Mutating a minibinder against 4-hydroxy-4-methyl-2-oxoglutarate aldolase

The target was 4-hydroxy-4-methyl-2-oxoglutarate aldolase from Pseudomonadota.

Target sequence: MDNRFNFSVPDICDDHADKVQVSNLRLQSFGGNDTFSGPIETINCPDDNSLVKEILNTPGKNRVLVIDAKGVSHASMVGDQIAAKAESNNWNGIVVNGYVRDTEVLKTIPLGIYAIGSIPKKTDKHGLGSIGNDVFVGGILIQSGNWLYIDSNGWVIAKNELKF

Starting binder sequence: MFNFFSKDMTPEERQMKFYEIFKKRKEEGKKEEVNDLVWSFQFGYQNAKDEESKQKVIYSMLEELGLI

In silico complex, binder last:
């Protein structure tokens, strides 16, 4: 039984209240999987998705990428090509403090994708940002190696993998 | 002296000041040590019931960091 995709975030909050922090950032599901979890990798990319493309093109190892684009809403961080690559590289999901595009295609990909919304324009690629540093998203300072659990009710961060 | 006790500072501003300190210490090679402090601070601060309890969490973390 694979607990990475078979859980309820409300139940986690009820049963593991002492081990989770609840994000206050509301997100929409754009991917084919509405429920997913995994160890977190972080990326800061204020207006540049070069590093997002780079990291998702490496083995995912069932990780979840948390992208802090600082809520930038004039261009998307993730489109269909990046998401398809993430899925093929065994990433469990992507959570974006920012925007995505190609929403019809994203929904067909068996990957978790949550974002604030969609915008049709892509960012430039100038190599800006950083991978692995803490990101402040949804009222939580999220660290690489924390665990993320998300479903249609919302999302939580745990220090370590939860044991059900 | 850090101004963590300013009455004009929002809870988010206090968290961000600790974030900058934590970031600097991680850059100095103290990553694992600091990761535990980050979690402990955030969990305590978010679960504090009132302003007095939040202040106690702030004082405790400042002491842990050697800033007071």
């Amino acid at each position: 039984m694979d607990n990475r995709f078979n859980f309820s975030v409300p139940d986690i909050c009820d049963d593991h209240a002492d081990k989770v922090q609840v994000s206050n950032l509301r997100l929409q599901s754009f991917g084919g999987n509405d429920t997913f979890s995994g160890p977190i990798e972080t990326i800061n990319c204020p207006d540049d998705n070069s590093l997002v493309k780079e990291i998702l093109n490496t083995p995912g190892k069932n990780r979840v990428l948390v992208i802090d684009a600082k809520g930038v809403s004039h261009a998307s961080m993730v489109g269909d090509q990046i998401a398809a690559k993430a899925e093929s590289n065994n990433w469990n999901g992507i959570v974006v403090n920012g925007y995505v595009r190609d929403t019809e295609v994203l929904k067909t990909i068996p990957l978790g994708i949550y974002a604030i919304g969609s915008i049709p324009k892509k960012t430039d690629k100038h190599g800006l940002g950083s991978i692995g540093n803490d990101v402040f998203v949804g009222g939580i300072l999220i660290q690489s190696g924390n665990w993320l659990y998300i479903d249609s009710n919302g999302w939580v961060i745990a220090k370590n993998e939860l044991k059900f | 002296m850090f101004n963590f006790f300013s009455k004009d500072m929002t809870p988010e501003e206090r968290q961000m000041k600790f974030y900058e300190i934590f970031k600097k210490r991680k850059e100095e090679g103290k990553k694992e040590e600091v990761n535990d402090l980050v979690w402990s601070f955030q969990f305590g601060y978010q679960n504090a019931k009132d302003e007095e309890s939040k202040q106690k969490v702030i004082y405790s973390m400042l002491e842990e960091l050697g800033l007071i």

All structures and binding changes described here were computed, not measured in the lab.

1. Consider Trp39 to Glu, in the binder's second helix, which was predicted to worsen binding. The tryptophan had rested against the target's Gln21, Ile157, Ala158 and Lys159, whereas the mutant could not be placed reliably on the target. A small, charged side chain probably could not replace that broad ring, even with a target lysine nearby. The starting design remained the incumbent, the best so far.

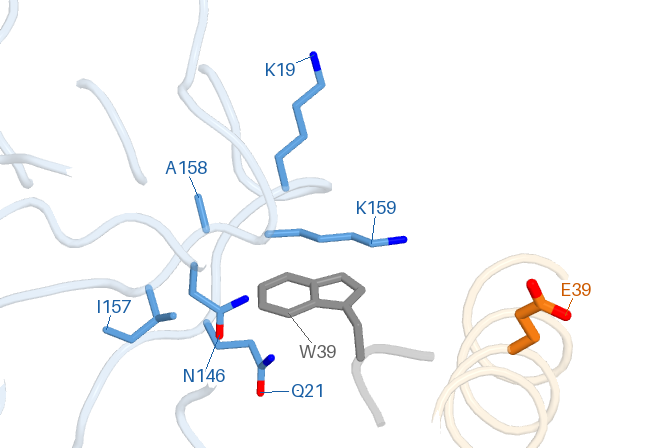
Trp39 to Glu is overlaid on the earlier pose, with the old side chain gray, the new one orange, and target residues including Gln21, Ile157 and Lys159 blue. Throughout, dashed lines are the polar contacts of just the one model drawn; the text follows the consensus of the predictions, so the two can differ.

2. Flag on Glu51 to Asp, in the third helix: possibly no change in predicted affinity. Neither side chain kept a steady contact with the target, so shortening this one while preserving its charge apparently mattered little. The mutation was not kept.

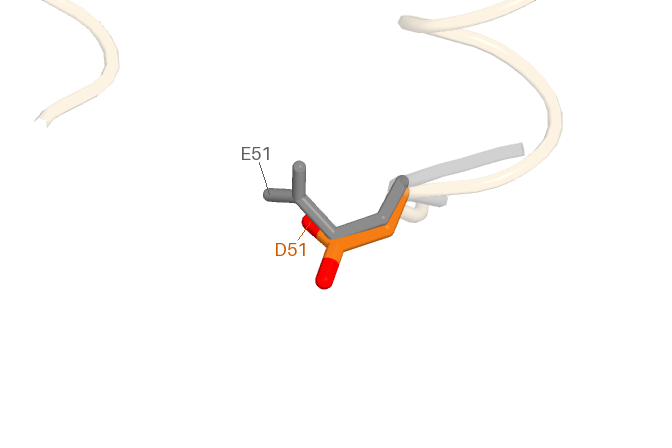
Glu51 to Asp is shown with no target residue close enough to draw.

3. When Phe22 to Leu and Asn35 to Leu went into the first and second helices, predicted affinity fell. Asn35 had touched and hydrogen-bonded to the target's Gln143, while Phe22 had no steady target partner. The mutant gave no trustworthy bound structure and was dropped. Leucine's side chain cannot hydrogen-bond, but losing the ring at position 22 could also have been responsible.

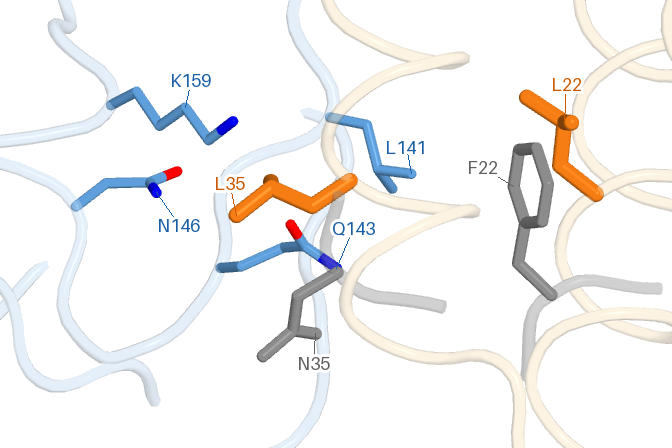
Asn35 to Leu and Phe22 to Leu appear with target Leu141, Gln143, Asn146 and Lys159.

4. The way I saw it, Gln42 to Ser, in the second helix, was a large gain for predicted binding. Like glutamine, serine lay against the target's Leu141 and hydrogen-bonded to its backbone, but it added a hydrogen bond to target Gln21. The first helix also engaged further: Glu12 met target Phe136, Gln15 bonded to the backbone of target Gly139, and Phe22 reached target Leu141. Binder Asn35 lost its packing against target Gln143. The shorter side chain may have let both helices settle closer, and this mutant became the incumbent.

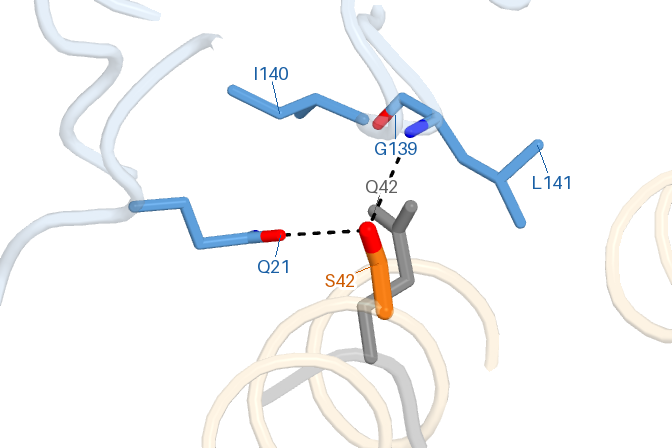
Gln42 to Ser is shown beside target Gln21, Gly139, Ile140 and Leu141.

5. Predicted affinity after Gln15 to Trp and Val38 to Tyr: sharply reduced. Gln15 had contacted the target's Phe136 and Gly139, while Val38, in the second helix, had nestled against target Leu141 and Gln143. No dependable pose emerged, and the pair was discarded. Either bulky ring could have crowded a closely fitted surface.

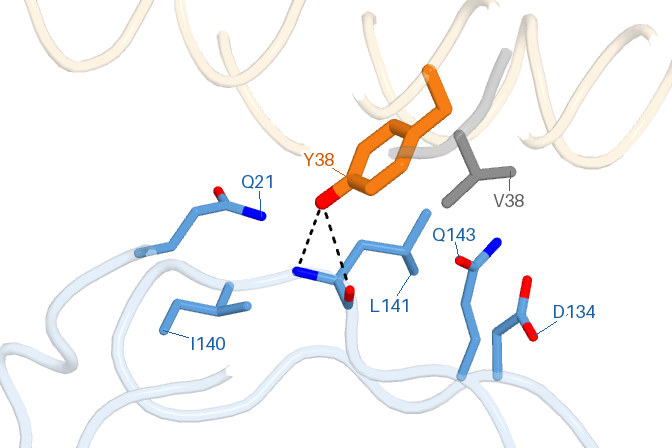
Val38 to Tyr appears among target residues including Ile140, Leu141 and Gln143.

6. As far as modelled binding went, Lys7 to Glu was neutral. This binder loop position held no lasting target contact with either residue, which probably explains why reversing its charge was tolerated. The incumbent stood.

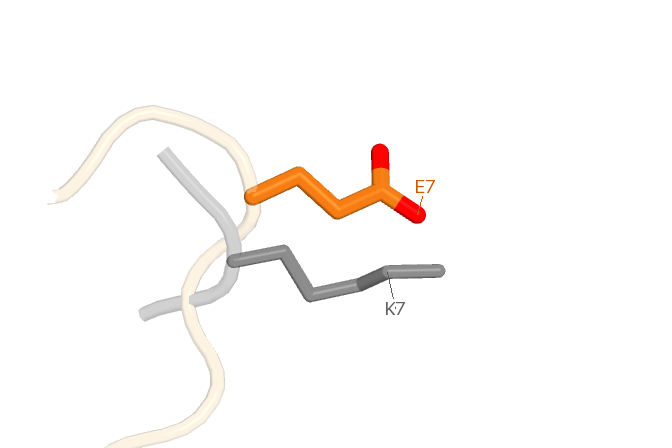
Lys7 to Glu is shown without any target residue in drawing range.

7. Consider Trp39 to Tyr with Gln46 to Asn, both in the second helix, which improved predicted binding. Tyrosine covered less of the target but stayed against its Ala158 and Lys159, adding hydrogen bonds to the backbone of its Lys19 and Lys159. Gln46 had leaned on target Gln21 and bonded to the backbone of target Val22; Asn46 instead hydrogen-bonded to that Gln21 and the backbone of target Gly139. Binder Tyr19 gained packing against target Val135 and Phe136, as did binder Phe43 against target Lys19, while binder Glu12 and Phe41 lost some. Better-placed polar groups may explain the gain, though neither mutation could be credited alone. Both entered the incumbent, joining Ser42.

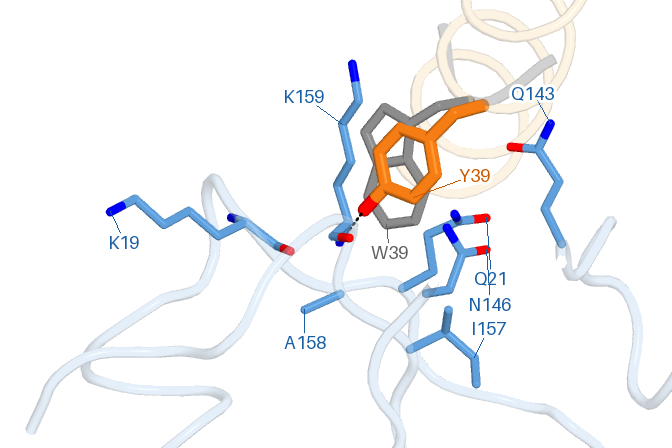
Trp39 to Tyr is shown with target residues including Lys19, Ala158 and Lys159.

8. Flag on Tyr39 to Trp with its neighbor Ser40 to Glu: possibly no effect on predicted affinity. Tryptophan traded tyrosine's backbone hydrogen bonds for wider packing that took in the target's Gln21, Asn146 and Ile157. Position 40 had no steady contact either way, and binder Asn35 gained a hydrogen bond to target Gln143. Either ring seemed workable in this setting, and the incumbent stayed.

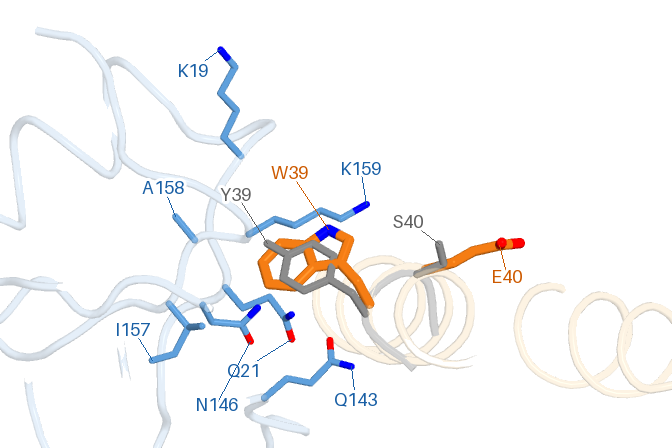
Tyr39 to Trp and Ser40 to Glu appear near target Gln21, Asn146, Ile157 and Lys159.

9. When Arg25 to Ala and Tyr39 to Trp went into the binder, predicted affinity fell steeply. Tryptophan again exchanged hydrogen bonds for packing, and binder Asn47 lost its bond to the backbone of target Val20. Position 25, in the first helix, had no steady target contact before or after. Since the previous mutant tolerated tryptophan, suspicion fell on losing the arginine, perhaps through an effect on the fold. Neither mutation was kept.

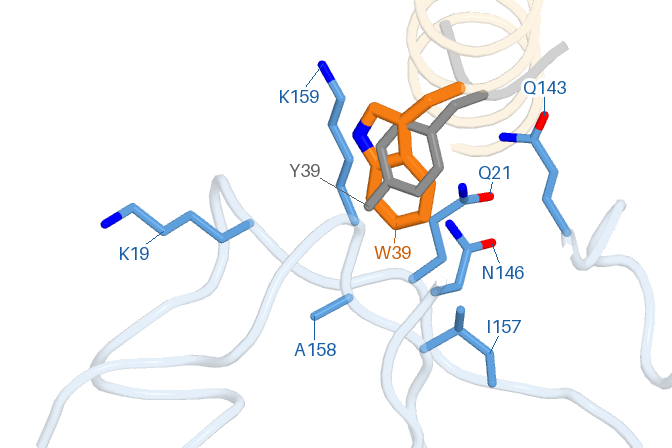
Tyr39 to Trp is drawn with target residues including Gln21, Ile157 and Ala158.

10. As I read it, Leu65 to Ile, in the third helix, was a large loss for predicted binding. Neither residue engaged the target steadily, and binder Phe41 even gained packing against target Leu141, so the contacts did not explain the result. Isoleucine branches nearer the backbone and may have fitted the helix less well. Leucine stayed.

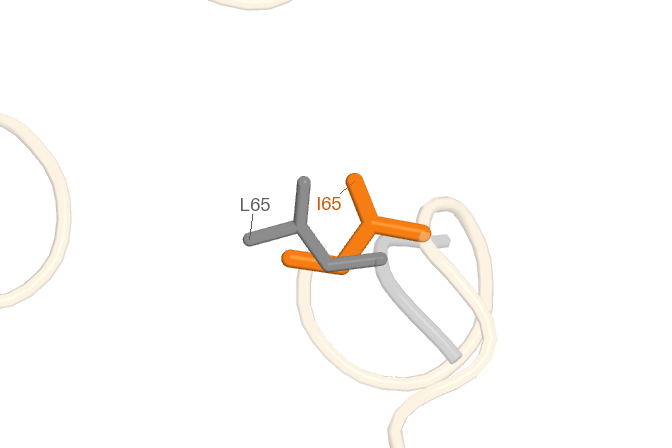
Leu65 to Ile is shown with no target residue near enough to include.

11. Predicted affinity after Val34 to Ala: greatly reduced. This second-helix valine had no persistent target contact, yet trimming it left the binder without a reliable placement. It may have supported the packing between the binder's helices, though the target contacts offered no explanation. Valine was retained.

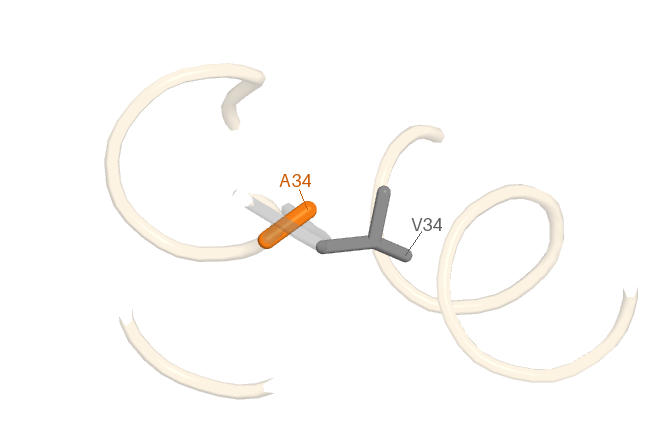
Val34 to Ala appears with no target residue within drawing distance.

12. As far as predicted binding went, Gln15 to Tyr with Tyr39 to Gln was highly detrimental. The original residues had both packed against the target and hydrogen-bonded to its backbone, Gln15 at target Gly139 and Tyr39 at target Lys19 and Lys159. The mutant had no convincing pose and was set aside. Added bulk at 15, a missing ring at 39, or both could have been the cause.

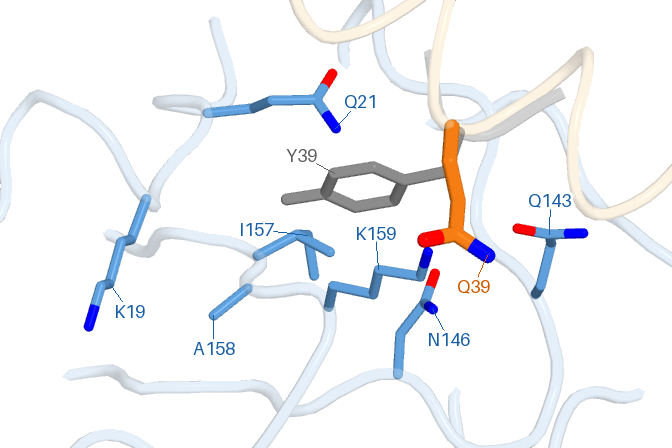
Tyr39 to Gln is overlaid on the earlier pose near target Lys19, Ala158 and Lys159.

13. Consider Glu12 to Leu with Tyr39 to Asp, which made predicted binding far worse. Glu12, in the first helix, had hydrogen-bonded to the target's Asn24, something a leucine side chain cannot do. Aspartate lacked the ring and reach with which Tyr39 had met target Ala158 and Lys159. As with the earlier acid at 39, no reliable complex emerged, although the two mutations' effects could not be separated. The incumbent held.

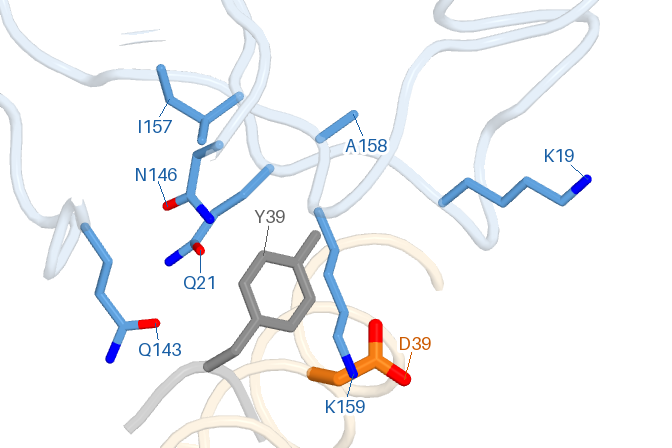
Tyr39 to Asp is shown among target residues including Lys19, Gln21 and Lys159.

14. Flag on Gln15 to Asn with Phe43 to Asp: a possible large loss of predicted affinity. Phe43, in the second helix, had lain across the target loop from Asp18 to Gln21, its own backbone bonding to that glutamine. The mutant could not be positioned with confidence and was rejected. Aspartate removed the ring and may have repelled target Asp18, while the shorter Asn15 may have failed to reach target Gly139.

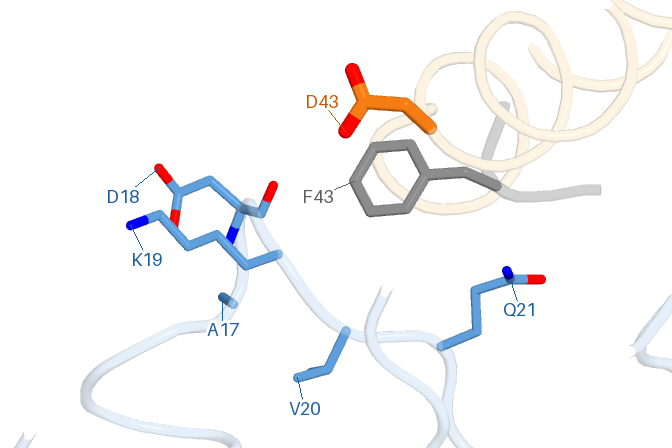
Phe43 to Asp is overlaid on the earlier pose beside target Ala17 through Gln21.

15. When Glu64 to Lys went into the third helix, predicted affinity held. Neither residue had a steady target partner. Binder Tyr39 lost its bond to the backbone of target Lys19 but picked up packing against target Asn146, and binder Phe41 met target Leu141. These shifts may have offset one another, and the mutation was not adopted.

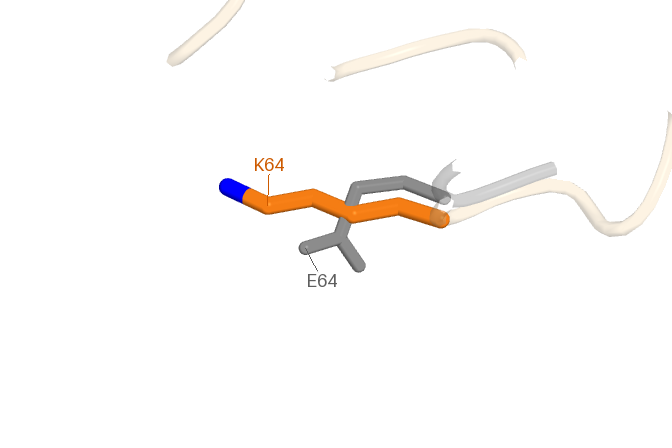
Glu64 to Lys is shown with no target residue close enough to appear.

16. The way I saw it, Tyr39 to Ile was a large loss for modelled binding. Tyrosine's packing and its bonds to the backbone of target Lys19 and Lys159 gave way to an uncertain pose. This single mutation suggested that hydrophobicity alone was insufficient, and that the site favored a long, flat ring. Tyrosine stayed.

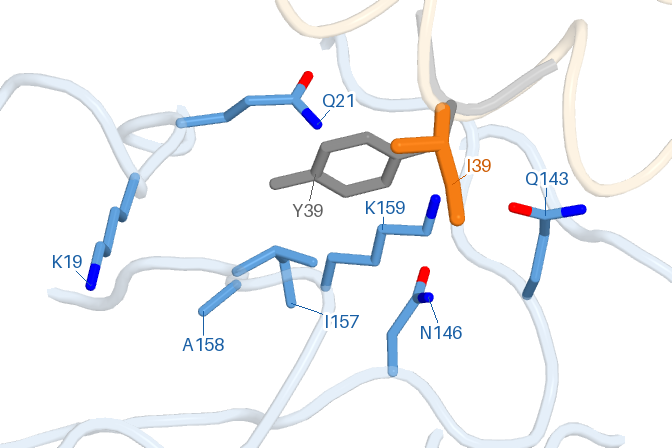
Tyr39 to Ile is overlaid on the earlier pose with target Lys19, Ile157 and Lys159.

17. Predicted affinity after Tyr39 to Trp and Ser42 to Gln: much reduced. Tryptophan again packed without tyrosine's hydrogen bonds. Glutamine kept the contacts with target Leu141 but merely touched target Gln21, where serine had hydrogen-bonded. Binder Gln15 lost its bond to target Gly139, and binder Tyr19 its packing against target Asp134 and Val135, although binder Asn35 gained contacts with target Gln143. This echoed the fourth mutant, suggesting that a small residue at 42 helped seat the first helix. Both reversions were dropped.

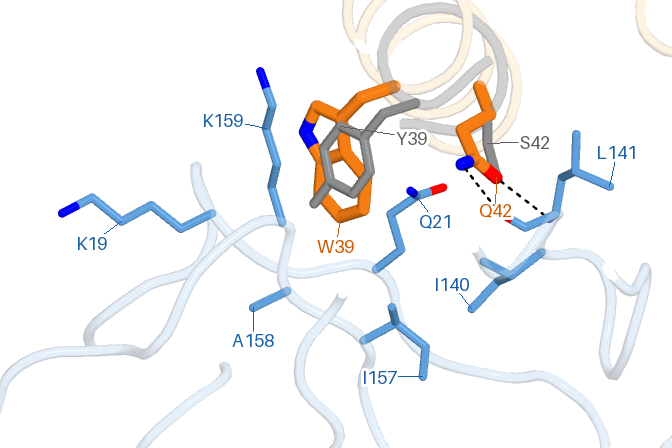
Tyr39 to Trp and Ser42 to Gln appear with target Gln21, Leu141, Ile157 and Lys159.

18. As far as computed binding went, Phe41 to Leu, in the second helix, was strongly detrimental. Phenylalanine had no steady target contact in the incumbent, and leucine only grazed target Leu141. Binder Gln15 lost its bond to target Gly139, while binder Tyr19 lost its bond to the backbone of target Asp134 and its packing against target Val135. New contacts from binder Glu12 and Asn35 did not compensate. The ring, which was retained, may have braced the first helix.

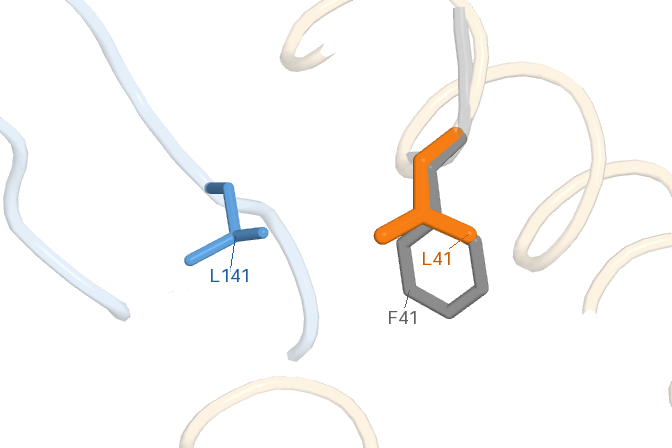
Phe41 to Leu is shown beside target Leu141.

19. Consider Gln15 to Arg with Tyr39 to Trp, which worsened predicted binding. Arginine preserved the contacts with target Phe136 and Gly139, and tryptophan swapped hydrogen bonds for broader packing. Binder Glu12, Asn35 and Phe41 gained contacts, but binder Tyr19 no longer lay against target Val135 and Phe136. That loss may have outweighed the gains, though it could not be pinned on either mutation. The incumbent remained.

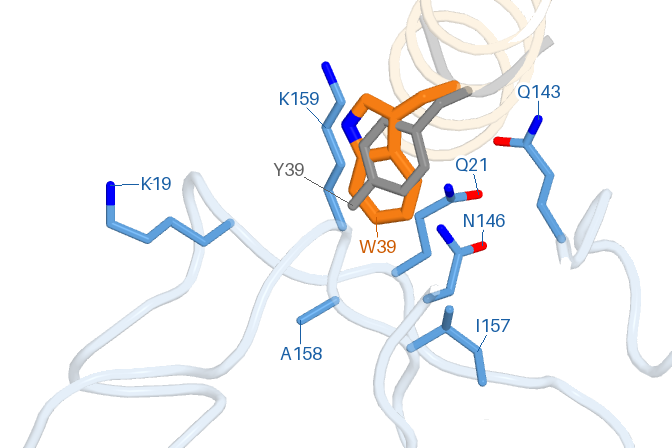
Tyr39 to Trp is shown near target Gln21, Asn146, Ala158 and Lys159.

The best design was the seventh mutant, carrying Trp39 to Tyr, Gln42 to Ser and Gln46 to Asn. It was predicted to bind far better than the starting design, with a confidently modelled interface.

Final binder sequence: MFNFFSKDMTPEERQMKFYEIFKKRKEEGKKEEVNDLVYSFSFGYNNAKDEESKQKVIYSMLEELGLI

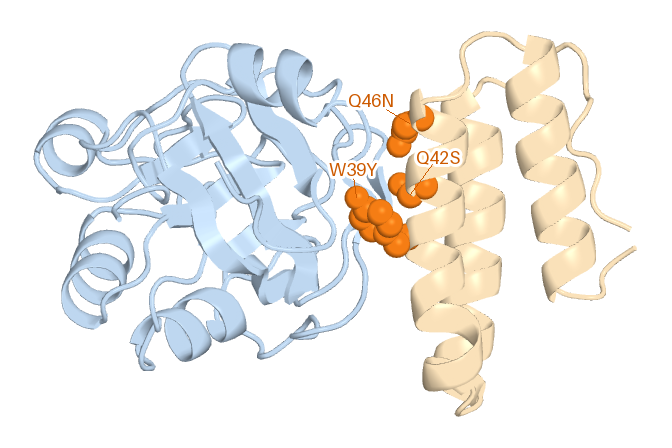
The whole final complex shows the target in pale blue and the binder in pale orange, with side chains that differ from the start as orange spheres.

Against this target, the predictions favored an interface carried by two helices. On the second helix, they favored a large aromatic residue at 39, either tyrosine or, in some settings, tryptophan. They also favored a small polar residue at 42, where serine gave the only gain traced to a single mutation. Ser42 and Asn46 each hydrogen-bonded to both target Gln21 and the target backbone. A compact Val38 and an aromatic Phe43 supplied packing, though the evidence at 38, 43 and 46 came only from paired mutations.

On the first helix, the favored design placed Gln15, Met16, Tyr19 and Phe22 over the target's hydrophobic patch of Val135, Phe136 and Leu141. Salt bridges joined binder Lys26 to target Asp134 and binder Asp36 to target Lys159.

The predictions argued against acidic or aliphatic residues at 39 and a return to glutamine at 42. Less certainly, they disfavored bulk at 38, an acid at 43 and replacing Gln15. They also favored preserving the binder's Val34, Phe41 and Leu65, where even conservative mutations were costly despite the lack of steady target contact, probably because these residues held the binding helices in place.